Student: A tryptophan sits in a loop at the binding site of this target, a DUF1905 domain-containing protein.

The target sequence is: MGGDVSLAETAWEHVGPIWLWRGEGKDGQLSSMSWHFLTIDGEVAEAIRVASSGYSAAWGSVYVEAGIGKTCWRTSVFPSKAIQGYMLPIKASVRKAEKLAEGDVITVRLTLSKGPSR

The starting minibinder, 67 residues long, is: MSKLKRKRTIRKGRAIVEAGKKKGLSPEEVQAHLLAVLAKEAAPEDQIEAIPIIFGLIEEYENELAN

A model of the two together, with the target as the first chain:
């Protein structure tokens, strides 16, 4: 049977653990910084790559609206060759609102978004 | 990235944030400027380390606004 393939959605869900990137160095406040990420890989990562073709921003980043629980925010996902996927940064205000910490397994909802207008 | 490159990146990022503050830009708008400038100037291999620097600077700005 010649298959009809449903068009890919521009909204996705991915489940994974929050991990912590730690900076190195002793030259100032920012050299000891850390940041929380969720790795997006597998089929969701490939779907994002296909859907965002020609519309990515700096470094191949993709503007998205992300949602965890009741909280939604605008951000970007960044490609990573090491995982052939994307990294989603999870800012402090979101982590506070949803009580998230390193190691928590979360479900994130992602939709393609425009970048900031101003 | 090298230690010197990292210091230079942080210094430039702080200047961009300060300029944005003076213009009344939101953290989201400043983030877009940081990404655009650093993408033009940083080597692709430095991207993974630059991203935490950018978001660290933006978190700092957000905290100042929320106090």
């Amino acid at each position: 049977m010649g298959g009809d393939v449903s068009l890919a959605e521009t909204a996705w869900e991915h489940v994974g653990p929050i991990w912590l990137w730690r900076g190195e160095g002793k030259d100032g406040q920012l050299s000891s910084m850390s940041w929380h990420f969720l790795t997006i890989d597998g089929e969701v990562a490939e779907a994002i790559r296909v859907a965002s073709s020609g519309y990515s921003a700096a470094w191949g980043s993709v503007y998205v609206e992300a949602g965890i629980g009741k909280t939604c925010w605008r951000t970007s996902v960044f490609p990573s060759k090491a995982i052939q996927g994307y990294m989603l940064p999870i800012k402090a205000s979101v982590r506070k609102a949803e009580k998230l910490a390193e190691g928590d397994v979360i479900t994130v909802r992602l939709t393609l978004s425009k970048g900031p207008s101003r | 990235m090298s230690k010197l490159k990292r210091k230079r990146t942080i210094r430039k990022g702080r200047a961009i944030v300060e300029a944005g503050k003076k213009k009344g830009l939101s953290p989201e708008e400043v983030q877009a400027h940081l990404l655009a400038v650093l993408a033009k100037e940083a080597a692709p291999e430095d991207q993974i380390e630059a991203i935490p620097i950018i978001f660290g600077l933006i978190e700092e700005y957000e905290n100042e606004l929320a106090n």

What meets that tryptophan?

Tutor: That is target W59, touched by binder helices 2 and 3. Helix 3 also lies against target W21, W35, F37 and F78, all on strands. The structures here are predicted, and every verdict on binding is computed from them, not measured. Each mutant carries replacements in the binder and is compared with the best design so far, the reference.

Student: Gain, loss or no change from I10->F + A36->M + A39->I?

Tutor: A predicted loss. In the reference, I10 in helix 1 touches target L30, while in helix 2, A36 grazes target A58 and A39 rests on A58 and W59. The bulkier mutant has no reliable placement, so crowding is plausible, but no single replacement can be blamed.

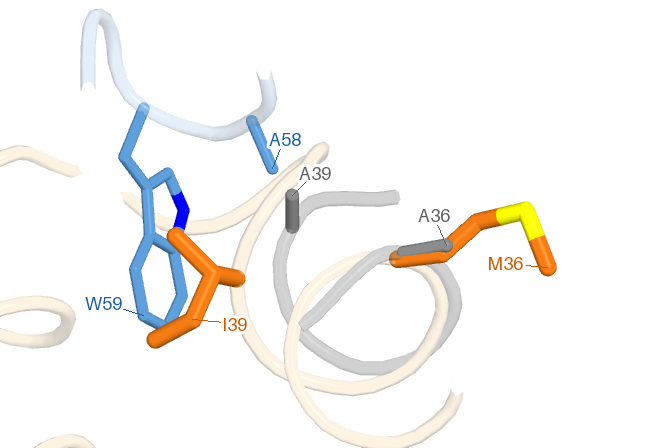
A39->I + A36->M laid onto the reference pose near target A58 and W59, with old side chains gray, new ones orange and target residues blue. Each close-up shows one of several predicted models, with close polar atoms joined by dashes; the discussion ignores those that don't recur across predictions.

Student: Up, down or flat: binding after E29->Q?

Tutor: Flat, as modelled, so the reference stays. E29 in helix 2 forms a salt bridge with target R118, whereas neutral glutamine finds no steady partner. That bridge seems dispensable.

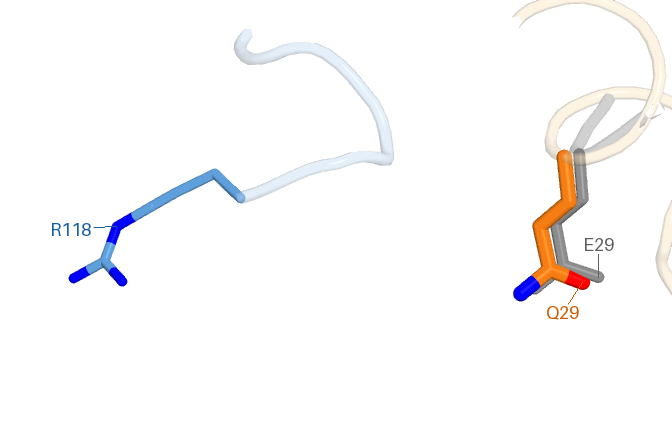
E29->Q beside target R118.

Student: Does E29->Y + L35->W + A39->V do anything to binding at all?

Tutor: Yes, it is predicted to weaken it. L35 in helix 2 lies against target W59 and F78, and A39 also meets W59. Enlarging both may overfill that space, but with E29 changing too and no dependable pose, the cause is uncertain.

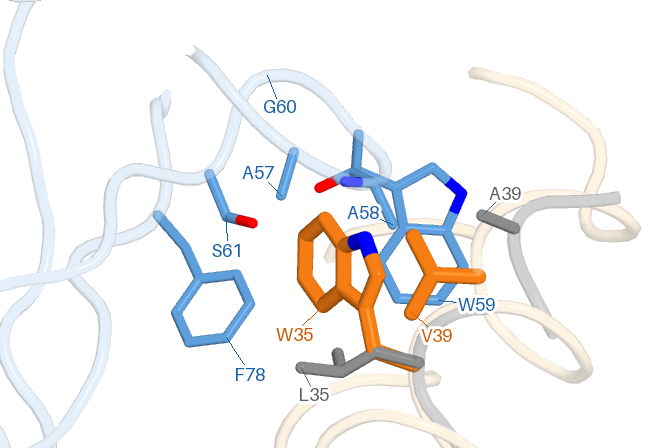
L35->W + A39->V laid onto the reference pose near target A58, W59 and F78.

Student: What's the effect of G56->L?

Tutor: Positive, by prediction. G56 in helix 3 hardly reaches target M33 and W35. Leucine contacts both, plus target L30, probably burying hydrophobic surface that glycine leaves open. Binder R14 also gains a hydrogen bond to the backbone of target Q29. This becomes the reference.

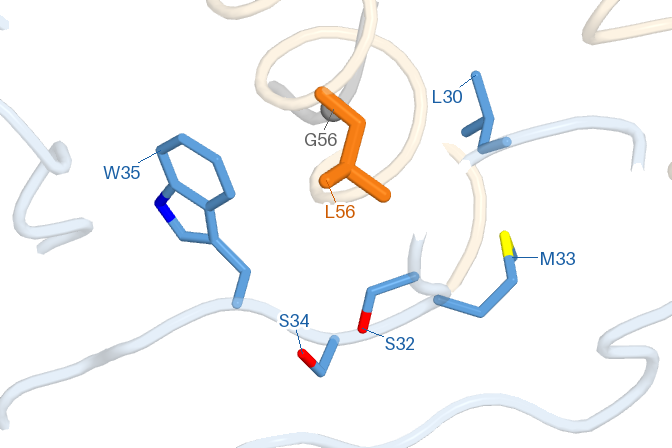
G56->L among target L30, M33 and W35.

Student: Gain, loss or no change from A39->M + L56->N + E59->L?

Tutor: A large predicted loss, with no trustworthy pose. The mutant adds bulk beside target W59, makes binder position 56 polar, and removes the helix 3 glutamate lying against target W35. Any of these might contribute.

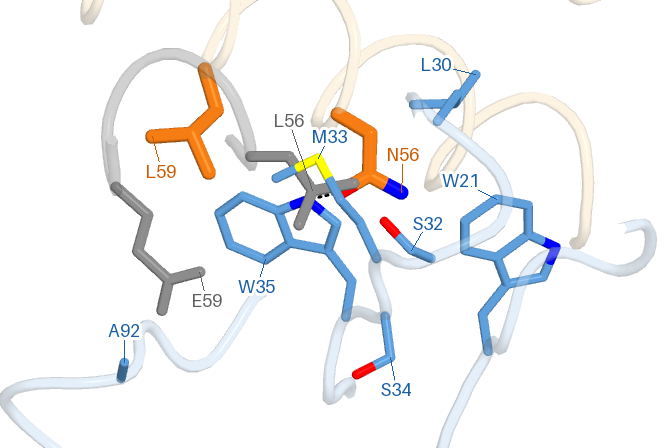
L56->N + E59->L near target L30, M33, W35 and A92.

Student: Up, down or flat after A39->M alone?

Tutor: Far down, in the prediction. Alanine fits against target A58 and W59, while with methionine the binder cannot be placed reliably. In this background, the longer side chain apparently lacks room.

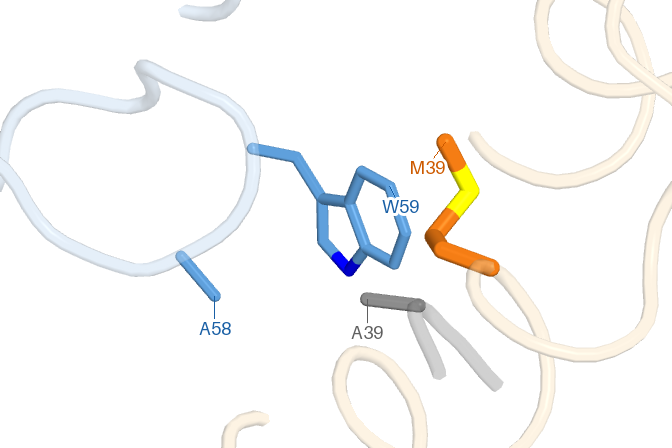
A39->M beside target A58 and W59.

Student: Does A39->M + Q47->Y + L56->T do anything?

Tutor: Not really, it's predicted to be neutral, and the reference stays. M39 touches target W59, as does Y47 in helix 3, like the glutamine before it. T56 trades leucine's contact with target M33 for S32, keeps L30 and hydrogen-bonds to W35. Binder E59 and E60 gain hydrogen bonds to target A92 and S31 respectively, while binder A50, I51 and I54 leave W59. Methionine is therefore tolerated in some company, perhaps because helix 3 shifts.

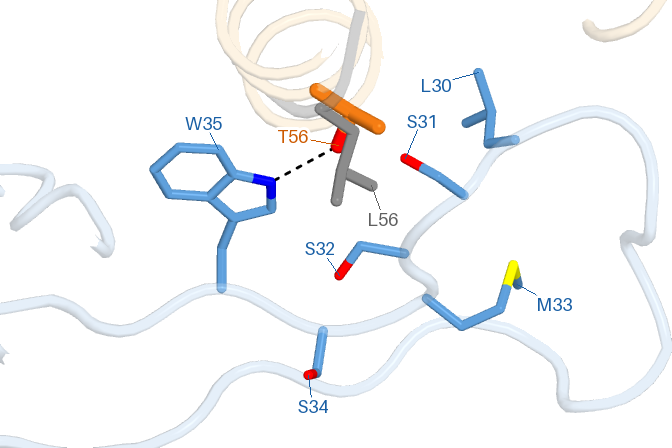
L56->T near target L30, S32 and W35.

Student: What's the effect of L56->Y?

Tutor: Negative, as computed. Leucine nestles among target L30, M33 and W35, and tyrosine yields no convincing pose. Its rigid ring may be too large there.

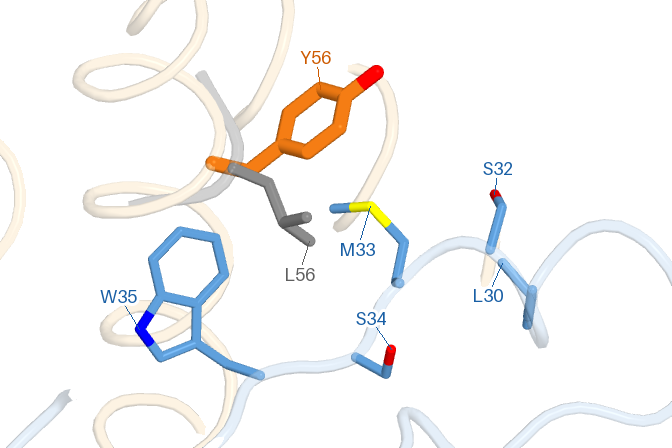
L56->Y among target L30, M33 and W35.

Student: Gain, loss or no change from E29->Q + A39->M + P52->V?

Tutor: A large predicted gain, and all three enter the reference. P52 in helix 3 touches target W21 and F37. Valine keeps both and adds S34 and W35, and it also supplies the backbone NH that proline denies a helix. Binder Q29 hydrogen-bonds to the backbone of target S117, where E29 has no steady contact in the outgoing reference. M39 rests on target W59, which binder L35, A50 and I54 release. Valine is a tempting explanation, since neither companion helps alone, but it is never tested separately.

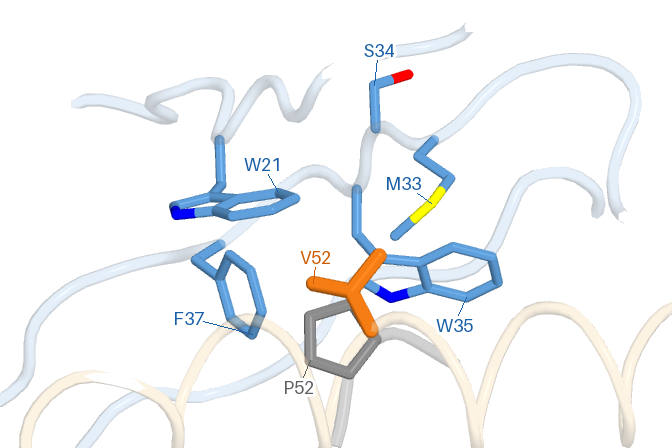
P52->V against target W21, S34, W35 and F37.

Student: Up, down or flat: binding after E59->K?

Tutor: Sharply down, as modelled. Glutamate lies against target W35, while lysine holds no steady contact. Lost packing may be responsible, and a positive charge may also sit poorly in the neighbourhood of target K91.

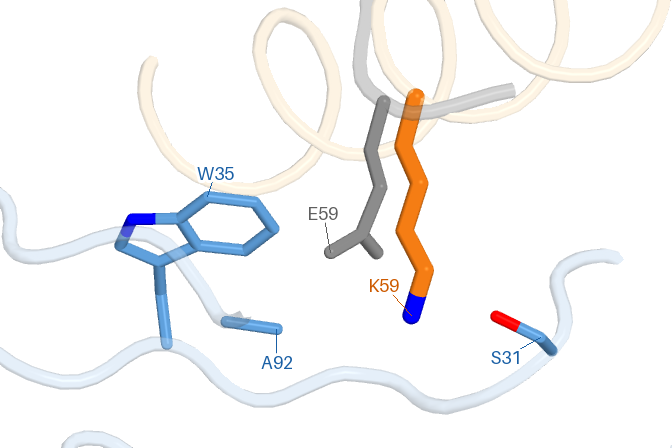
E59->K near target S31, W35 and A92.

Student: Does E28->D + A36->I + E59->R change binding at all?

Tutor: Yes, it greatly weakens predicted binding. E28 in helix 2 forms a salt bridge with target R74 and touches P116, and the shorter aspartate holds neither. I36 settles against target A58 and R59 still meets target W35, but binder I10, R14 and Q29 lose contacts. Shorter reach and reversed charge are both suspects.

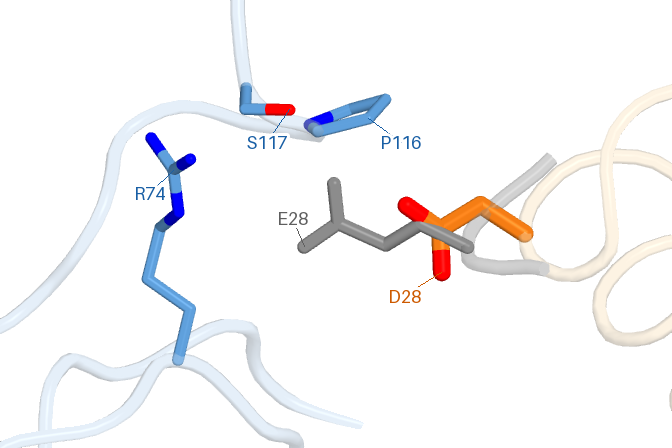
E28->D near target R74, P116 and S117.

Student: What's the effect of L56->V?

Tutor: Neutral, by prediction, so leucine stays. Valine keeps target L30 and W35 but not M33, and binder Q29 loses its hydrogen bond. New contacts may compensate: binder I53 reaches target L30, and binder E60 hydrogen-bonds to target S31.

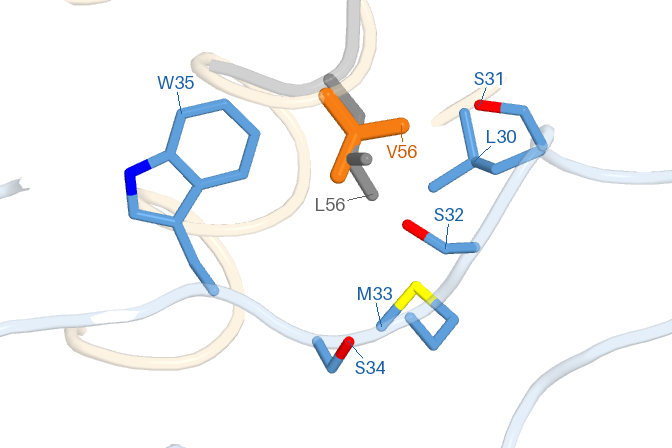
L56->V among target L30, M33 and W35.

Student: Gain, loss or no change from E62->M?

Tutor: A predicted loss. At this helix 3 position both side chains only graze target K91, so contacts don't explain it. E62 forms a salt bridge with that lysine in the starting design, and some longer-range attraction may persist in the reference.

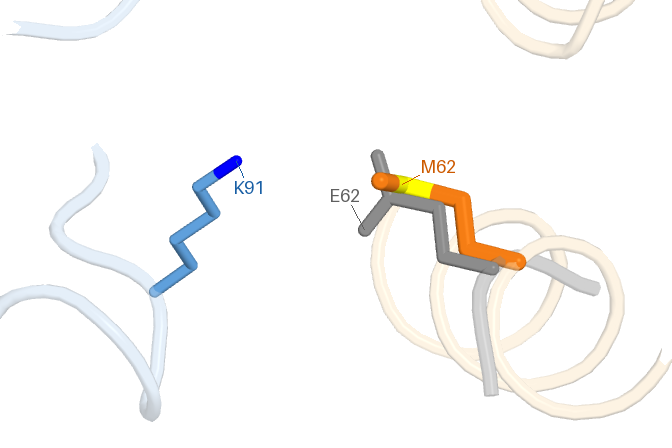
E62->M beside target K91.

Student: Up, down or flat after L35->I?

Tutor: Up, as computed, making this the reference. Leucine here contacts target F78, while isoleucine reaches both F78 and A58. Branching nearer the backbone seems to fit better without adding volume.

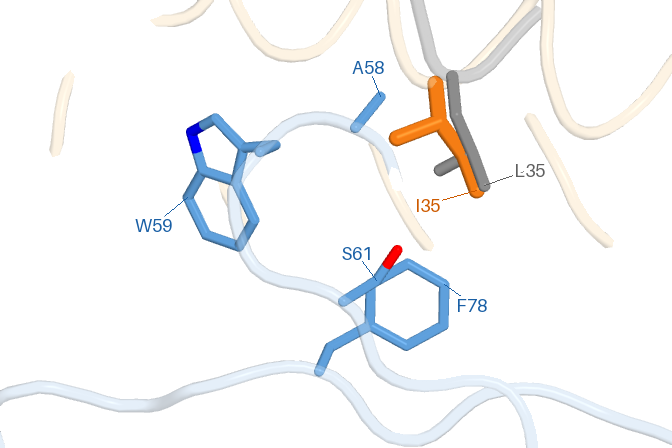
L35->I near target A58, W59 and F78.

Student: Does K7->E do anything to binding?

Tutor: Not really, the prediction is neutral and lysine stays. K7 in helix 1 just brushes target Q29. Glutamate lands near the like charge of target D27 at no evident cost, perhaps because water screens it.

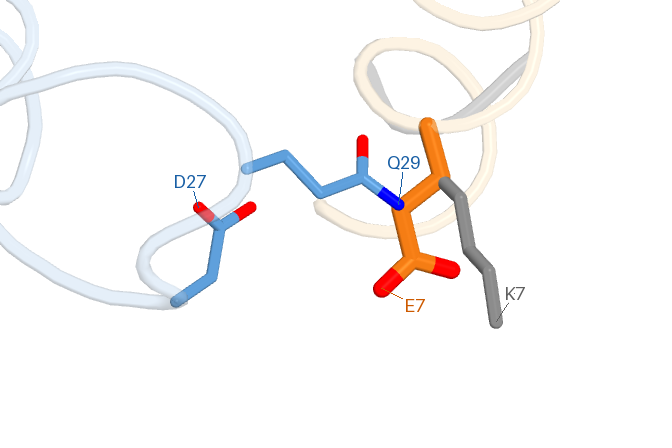
K7->E near target D27 and Q29.

Student: What's the effect of I48->F?

Tutor: Negative, and strongly so in the prediction. I48 in helix 3 sits against target W21 and M87. Phenylalanine keeps both and adds W19 and F37, so the contacts alone don't explain the drop. The ring may keep the helix from seating well.

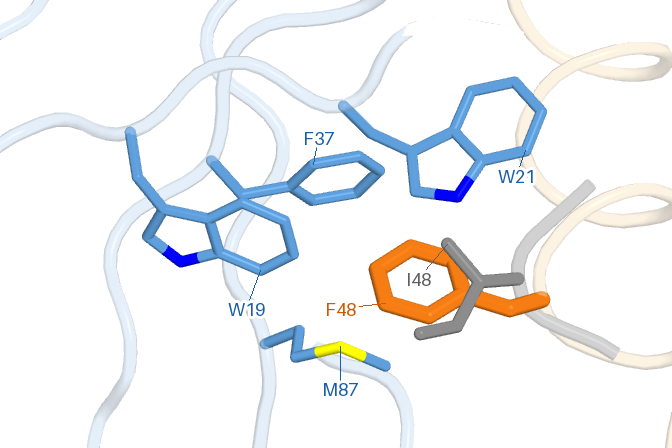
I48->F among target W19, W21, F37 and M87.

Student: Which design comes out best overall?

Tutor: The one carrying E29->Q + L35->I + A39->M + P52->V + G56->L. Its interface is confidently modelled, and its predicted binding is far better than that of the starting design.

Its sequence is: MSKLKRKRTIRKGRAIVEAGKKKGLSPEQVQAHLIAVLMKEAAPEDQIEAIVIIFLLIEEYENELAN

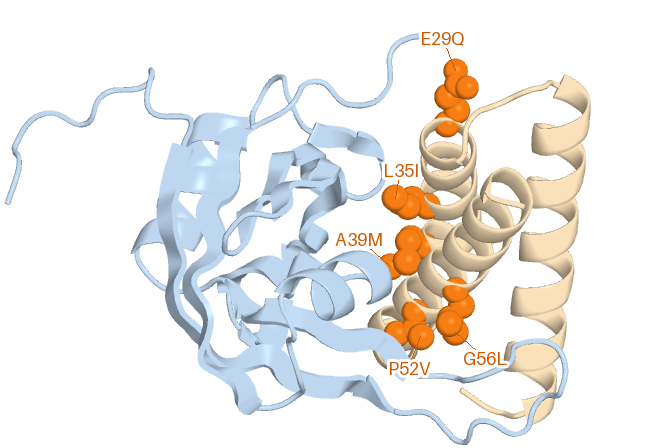
The whole final complex, with the target pale blue, the binder pale orange and side chains that differ from the start as orange spheres.

Student: So what does this target want from a binder?

Tutor: The predictions favor a hydrophobic face on helix 3, with I48, I51, V52, F55 and L56 covering target W21, W35, F37, F78 and their neighbours. Moderate aliphatic side chains do well: isoleucine at binder positions 35 and 48, and leucine or valine at 56. M39 on target W59 depends on context and is best kept together with V52 and Q29. Around this core, the predictions favor glutamate at binder positions 59 and 62 and, less certainly, at 28 opposite target R74. They argue against phenylalanine at 48, glycine or tyrosine at 56, positive charge at 59, and methionine introduced by itself at 39.